# Tuning a minibinder against a halobacterial CBS domain protein

The starting design is a 91-residue minibinder that lays one strand alongside a strand of its target, a CBS domain containing protein from Halobacteria, and rests two helices on the surface nearby.

Target sequence: MIETTVETVTTPTTPTIDPETPVTEAAERLRTTEVSALVVLDSGTVVGVVTEGDIVALVAETGERPPVRAIMSTPVTTVASDATVFEAAERMRAAGVKHLPVVDDGVFLGLVSASSLAPYCSRHNVAVEWEDDPLRVDGSGTTGVTAGD

Starting binder sequence: HNSISIYYLYFVNNRGRRFRIRIVAEGDDEEEDERFVRGLREVVEEALRIGRYYSRRELKAIIEYLLREKLPNISEPYIFFLAKFIVDDVL

Predicted complex (target, then binder):
């Protein structure tokens, strides 16, 4: 049973745009803020998501510069903040998306991504240990040479 | 779950430095653990073999593909995490 909820992994400061924003402006926002997706809001309501992949697909088809409404995914798949991370991962798989807007009772709260869910989606936890690492696993804070990994 | 199992995979990287991957498994499913350990070993061995021939972006994409082939039962978010782990922490 997985107890971690979407609320724990939500990014509340995700950039947003409106549906009439030209795709060229959306592309600039993705480039300058170095985010992989923008949430499209229409009067505070989530109506879509635009990804870098959506923009690349448009450019591959046409030289037109439509508003984001023309290329965004509809209907948008969202997730509630009290959903489990497994429920969110299943929604991503079922919808074929890597980002879900988080919405409670019509209110946009933020975004979860495949990358933010990953640490919570597995029974197996992995770490690298270098053979000549001066820090040995003995639980002591007295080994101060390379204590941080 | 009340049980924890620990597994180790041992490697030598492309610079001749020895390392291991520690795998902590929660729960009691030894068969799933064996599949995970074997699949991860195979992917890391291949990543070490090809790692100097590709850019980091290309390598991450190749590793994601290999992870899907060798570990078909893990989630897409964890595939992305493992690929990043291999490129950033192993290679």

The binder's second strand, from Arg17 to Glu26, forms backbone hydrogen bonds with the target between Arg123 and Glu131, and its arginines make salt bridges to target Glu129, Glu131 and Asp132. The binder's first helix meets target Arg123, His124 and Val126. Its third helix covers a mostly hydrophobic patch that includes target Ala114, Leu117, Ala118 and Val126.

All structures here are modeled, and every binding outcome is a prediction from an interface score, not a measurement.

## Trial 1: Phe81Trp and Val90Phe

Two swaps enlarge side chains on the binder's third helix. Phe81 rests against target Ala118 and Val126, while binder Val90 only grazes target Val128 and Trp130.

Computed binding goes down, and the starting design remains the running best. The variant cannot be placed on the target with confidence. Crowding is a possible cause, but neither swap can be blamed individually.

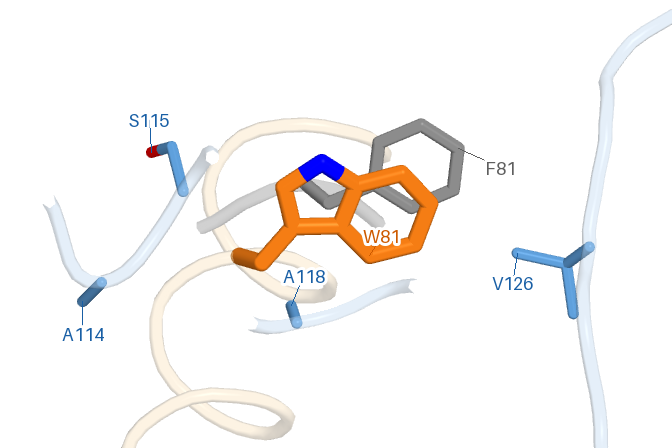
Phe81Trp, with the old side chain in gray, the new one in orange, and target Ala114, Ser115, Ala118 and Val126 in blue. Dashes in these pictures mark polar contacts in a single prediction; the text goes by what most predictions agree on, which may be fewer bonds.

## Trial 2: Pro77Glu

Binder Pro77, on the third helix, nestles against target Ala89, Ala114, Leu117 and Cys121. Swapping it for glutamate leaves computed binding about level, so proline stays.

The glutamate forms a salt bridge with target Lys98 and touches Ala114 and Ser115. The new charge pair may roughly repay the hydrophobic packing given up.

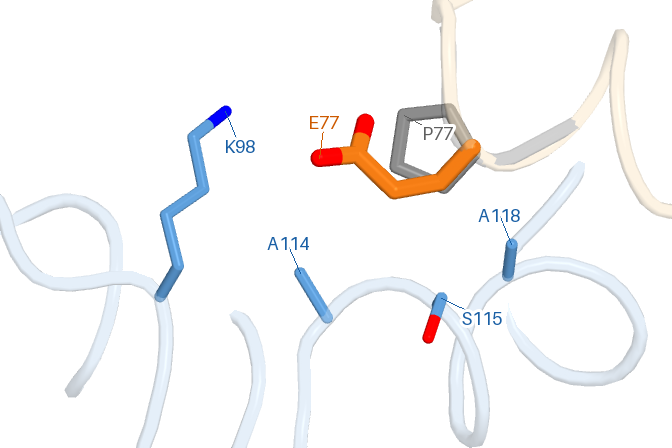
Pro77Glu near target Lys98, Ala114, Ser115 and Ala118, with the old binder overlaid on the new pose.

## Trial 3: Asp29Asn

This swap removes a negative charge from a binder loop, where Asp29 just brushes target Arg123. The variant is equivalent by the score and is not kept. Asparagine makes the same faint contact, suggesting that this charge matters little.

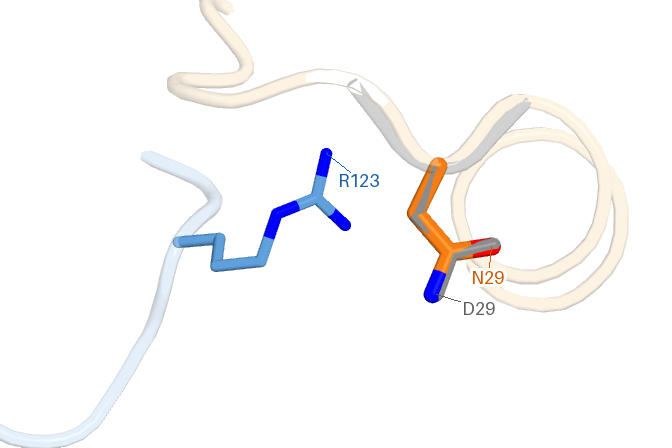
Asp29Asn beside target Arg123, with the old binder overlaid on the new pose.

## Trial 4: Asp33Glu and Pro77Glu

Asp33, on the binder's first helix, makes a salt bridge to target Arg123 and a hydrogen bond to His124. It becomes glutamate, as does binder Pro77 on the hydrophobic patch.

The result is a predicted loss, and the pair is dropped. No reliable binding arrangement emerges. Since Pro77Glu alone is neutral, suspicion falls on Asp33Glu or the combination: a longer side chain may misalign the acid with its partners.

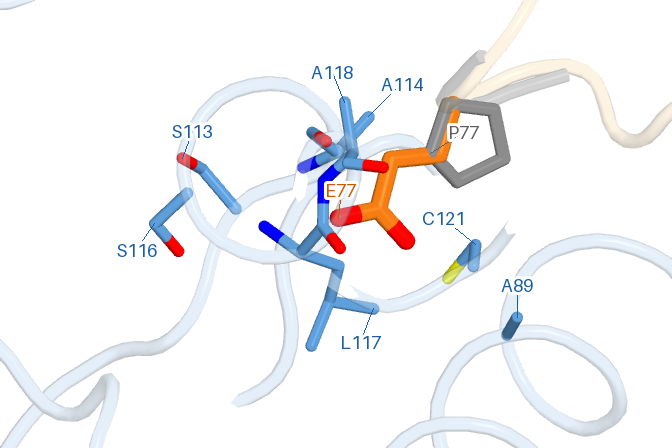
Pro77Glu near target Ala89, Ala114, Leu117 and Cys121, with the variant overlaid on the earlier pose.

## Trial 5: Val24Thr and Lys84Leu

Binder Val24, on the pairing strand, shares a backbone hydrogen bond with target Asn125. Lys84, on the binder's third helix, has no stable partner. With both swapped, computed binding goes up, and this variant becomes the running best.

Thr24 keeps the backbone bond, and Leu84 leans on target Lys98. The binder also shifts, so that its Pro77 leaves target Ala114 and Leu117 and meets Phe86. Leucine plausibly suits the hydrocarbon stem of Lys98 better than another lysine does, but the two swaps' contributions cannot be separated.

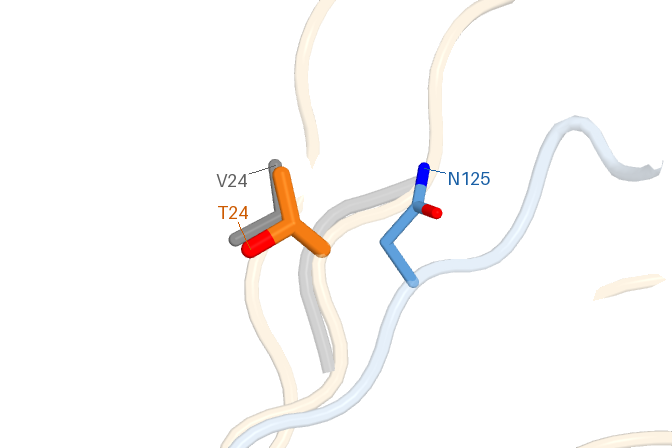
Val24Thr beside target Asn125, with the old binder overlaid on the new pose.

## Trial 6: Arg15Glu

Binder Arg15 lies in a loop with no lasting target contact. Reversing its charge brings no clear predicted change, and arginine stays.

Glutamate finds no partner either. Elsewhere, binder Arg56 is no longer close to the similarly charged target Lys98, with no evident benefit.

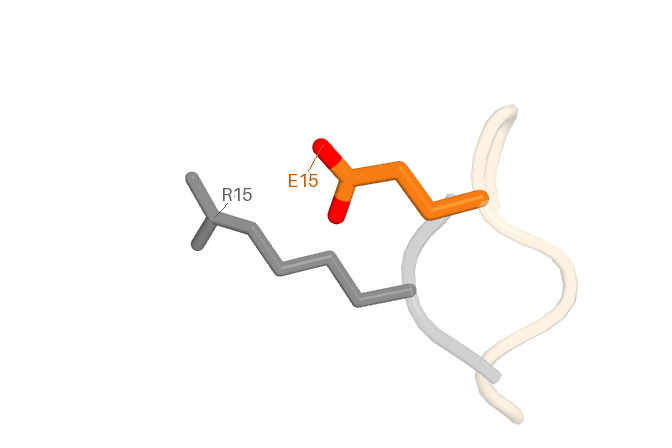
Arg15Glu, with no target residue near enough to draw.

## Trial 7: Phe81Ser

In the shifted pose, binder Phe81 sits among target Ala89, Ala114, Leu117, Ala118 and Cys121. A variant with serine here is inferior by the score and is set aside.

Serine scarcely reaches target Ala118. The small, polar side chain probably leaves a hydrophobic pocket unfilled.

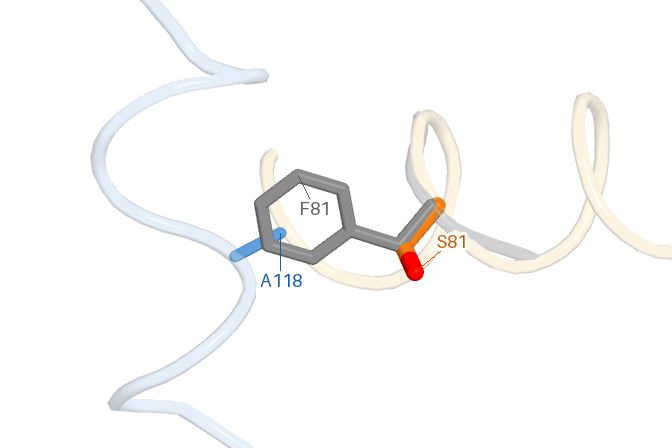
Phe81Ser beside target Ala118, with the old binder overlaid on the new pose.

## Trial 8: Phe80Trp

The neighboring binder residue, Phe80, lies against target Met92 and Arg93. With tryptophan in its place, computed binding holds steady, and the running best is unchanged. The larger ring touches the same residues, so its extra surface seems to go unused.

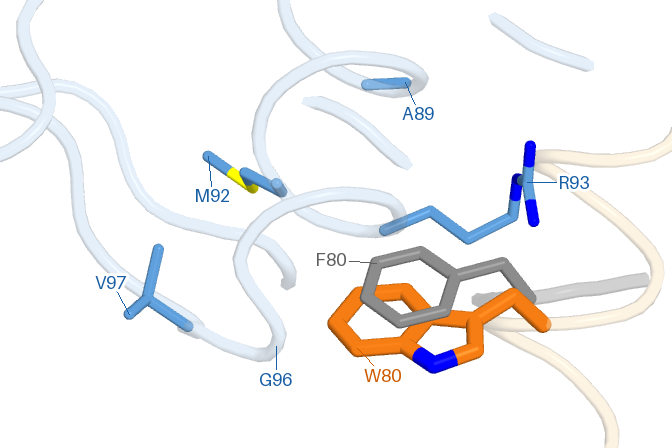
Phe80Trp among target Ala89, Met92, Arg93, Gly96 and Val97.

## Trial 9: Phe80Tyr

The same binder ring, resting on target Met92 and Arg93, now receives a hydroxyl group. This yields a predicted gain, and Tyr80 joins the running best.

Tyrosine contacts target Arg93 and Gly96 and hydrogen bonds to the backbone of Val97. Binder Pro77 also picks up target Glu90. Because tryptophan's bulk does not help, the well-placed hydrogen bond is the likeliest explanation.

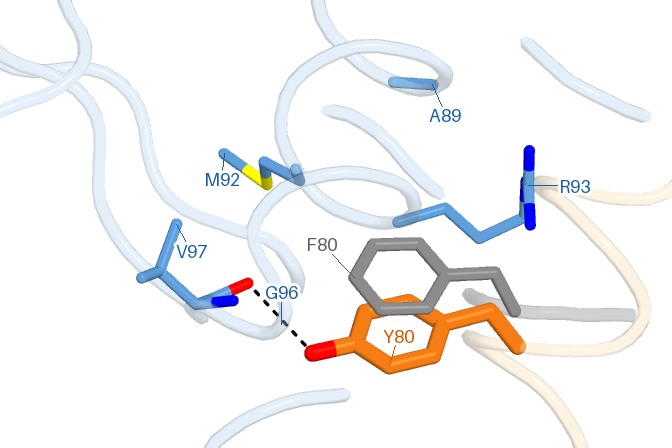
Phe80Tyr among target Ala89, Met92, Arg93, Gly96 and Val97.

## Trial 10: Phe81Trp

Binder Phe81, whose pocket now also includes target Met92, is swapped for tryptophan with no accompanying change. Computed binding goes down sharply, so phenylalanine stays.

Tryptophan keeps target Met92 and Ala114 but loses Ala89, Leu117, Ala118 and Cys121. The double ring appears too large to seat properly.

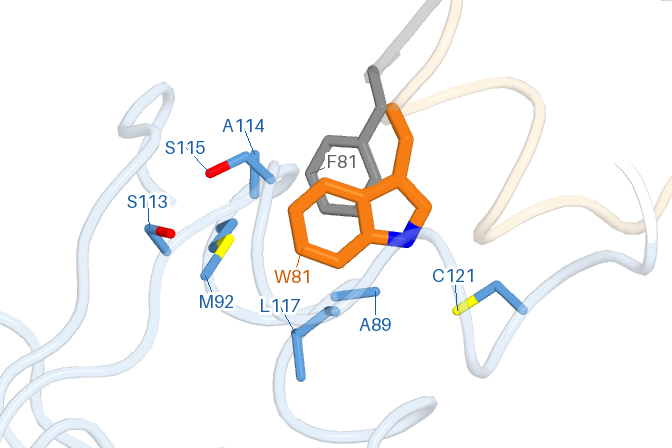
Phe81Trp with target residues including Ala89, Met92, Ala114, Leu117 and Cys121.

## Trial 11: Phe36Leu

On the binder's first helix, Phe36 spans target His124 and Val126. Leucine here produces a predicted loss and is not carried forward.

It retains His124 but no longer reaches Val126. That missing packing probably outweighs a new backbone hydrogen bond between binder Asp29 and target Arg123.

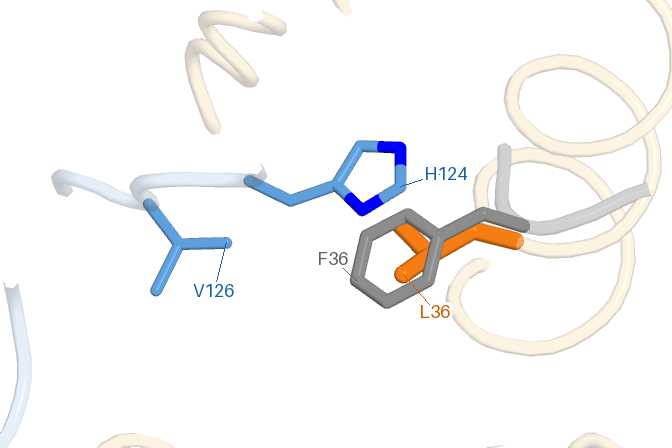
Phe36Leu beside target His124 and Val126.

## Trial 12: Phe81Tyr

This swap adds a hydroxyl to binder Phe81, which is enclosed by target Ala89, Met92, Ala114, Leu117, Ala118 and Cys121. The variant is far inferior by the score and is discarded.

Tyrosine lies against target Ala114, Ser115, Ala118 and Val126, losing much of the pocket. The likely reason is that this nonpolar site offers the hydroxyl neither room nor a good partner.

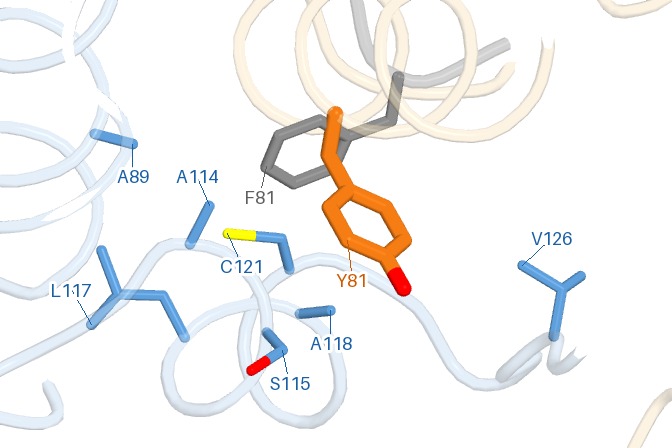
Phe81Tyr with target residues including Ala114, Ser115, Ala118 and Val126.

## Trial 13: Pro77Lys

Binder Pro77 now touches target Phe86, Ala89 and Glu90. Swapping in lysine causes a large predicted loss, and the running best stands.

Lysine keeps Ala89 and Glu90 but gives up Phe86 and forms no salt bridge. Its positive charge may be unwelcome near target Arg93.

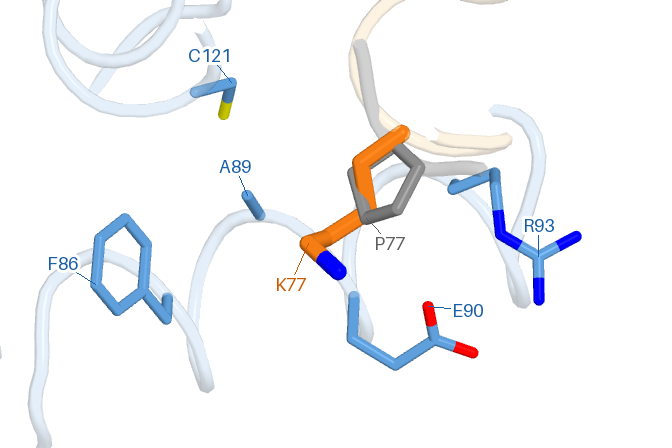
Pro77Lys among target Phe86, Ala89, Glu90, Arg93 and Cys121.

## Trial 14: Pro77Glu

Glutamate again replaces binder Pro77, this time where the proline lies against target Phe86, Ala89 and Glu90. The variant is superior by the score and becomes the running best.

Like lysine, glutamate touches Ala89 and Glu90 and loses Phe86, but it also forms a salt bridge with target Arg93. That attraction apparently outweighs the nearby negative charge of Glu90. The same swap is neutral in trial 2, so its value probably depends on the intervening swaps and the shifted pose.

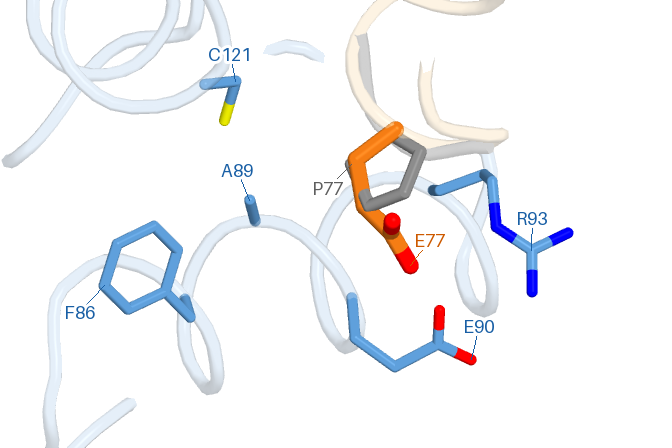
Pro77Glu among target Phe86, Ala89, Glu90, Arg93 and Cys121.

## Trial 15: Phe81Leu

Leucine takes the place of binder Phe81 in the target's hydrophobic pocket. Computed binding is essentially unchanged, and phenylalanine is retained.

Leucine holds target Ala114, Ala118 and Cys121 while letting go of Ala89, Met92 and Leu117. The lost contacts would suggest a cost, so they do not explain the tie. A nonpolar side chain that fits may be enough.

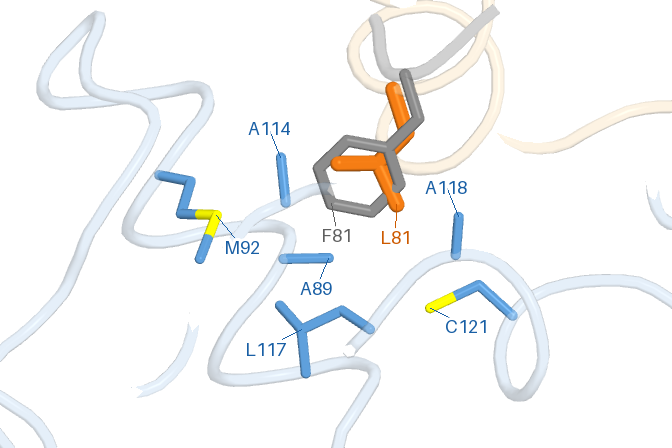
Phe81Leu among target Ala89, Met92, Ala114, Leu117, Ala118 and Cys121.

## Trial 16: Arg22Leu

On the pairing strand, binder Arg22 makes a backbone hydrogen bond with target Ala127 and a salt bridge with Glu129. Leucine gives neither a predicted gain nor a loss and is not adopted.

The backbone bond survives and the salt bridge disappears. The bridge may be dispensable because binder Arg20 also pairs with target Glu129.

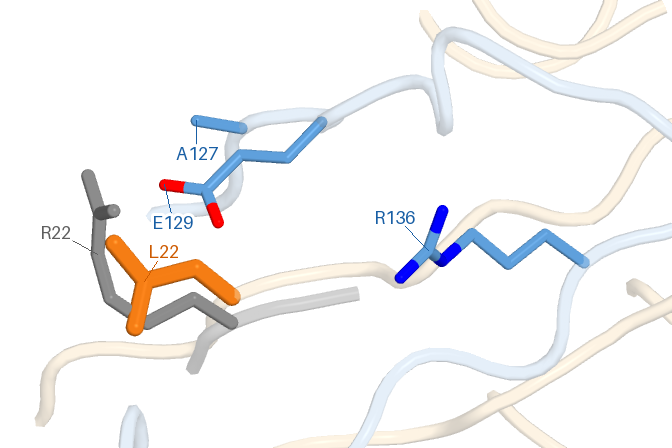
Arg22Leu near target Ala127, Glu129 and Arg136.

## The final design

The overall best is the design from trial 14, carrying Val24Thr, Pro77Glu, Phe80Tyr and Lys84Leu. It is far superior to the start by the score, and its interface is predicted with confidence.

Final binder sequence: HNSISIYYLYFVNNRGRRFRIRITAEGDDEEEDERFVRGLREVVEEALRIGRYYSRRELKAIIEYLLREKLPNISEEYIYFLALFIVDDVL

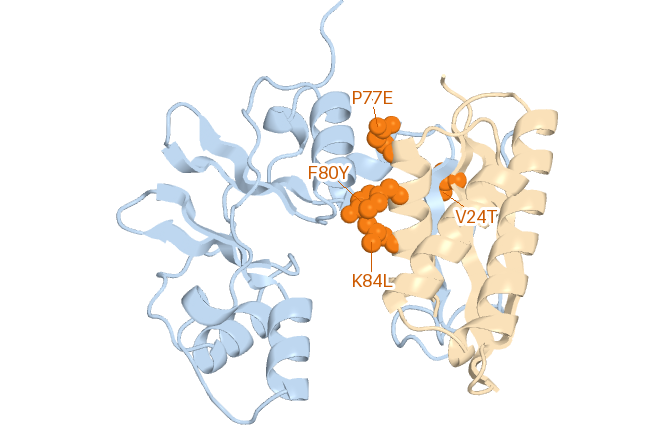
The final complex, with the target in pale blue, the binder in pale orange, and side chains that differ from the start as orange spheres.

## What this target wants from a binder

The predictions favor a binder strand paired with the target's backbone from Arg123 to Glu131, through binder positions 18, 20, 22, 24 and 26. Arginines complement the target's acids there, although position 22 also accepts leucine. On the binder's first helix, they favor phenylalanine over leucine at 36 and, less certainly, keeping aspartate at 33.

On the binder's third helix, position 81 does best with a nonpolar side chain of the right size, phenylalanine or leucine. Position 80 prefers tyrosine, which can hydrogen bond to the backbone of target Val97. In the final pose, position 77 prefers glutamate, paired with target Arg93. Leucine at 84, against target Lys98, is favored together with threonine at 24.

The predictions argue against lysine at binder position 77, and against serine and especially tyrosine or tryptophan at 81. Changing the charge at loop positions 15 and 29 makes little computed difference.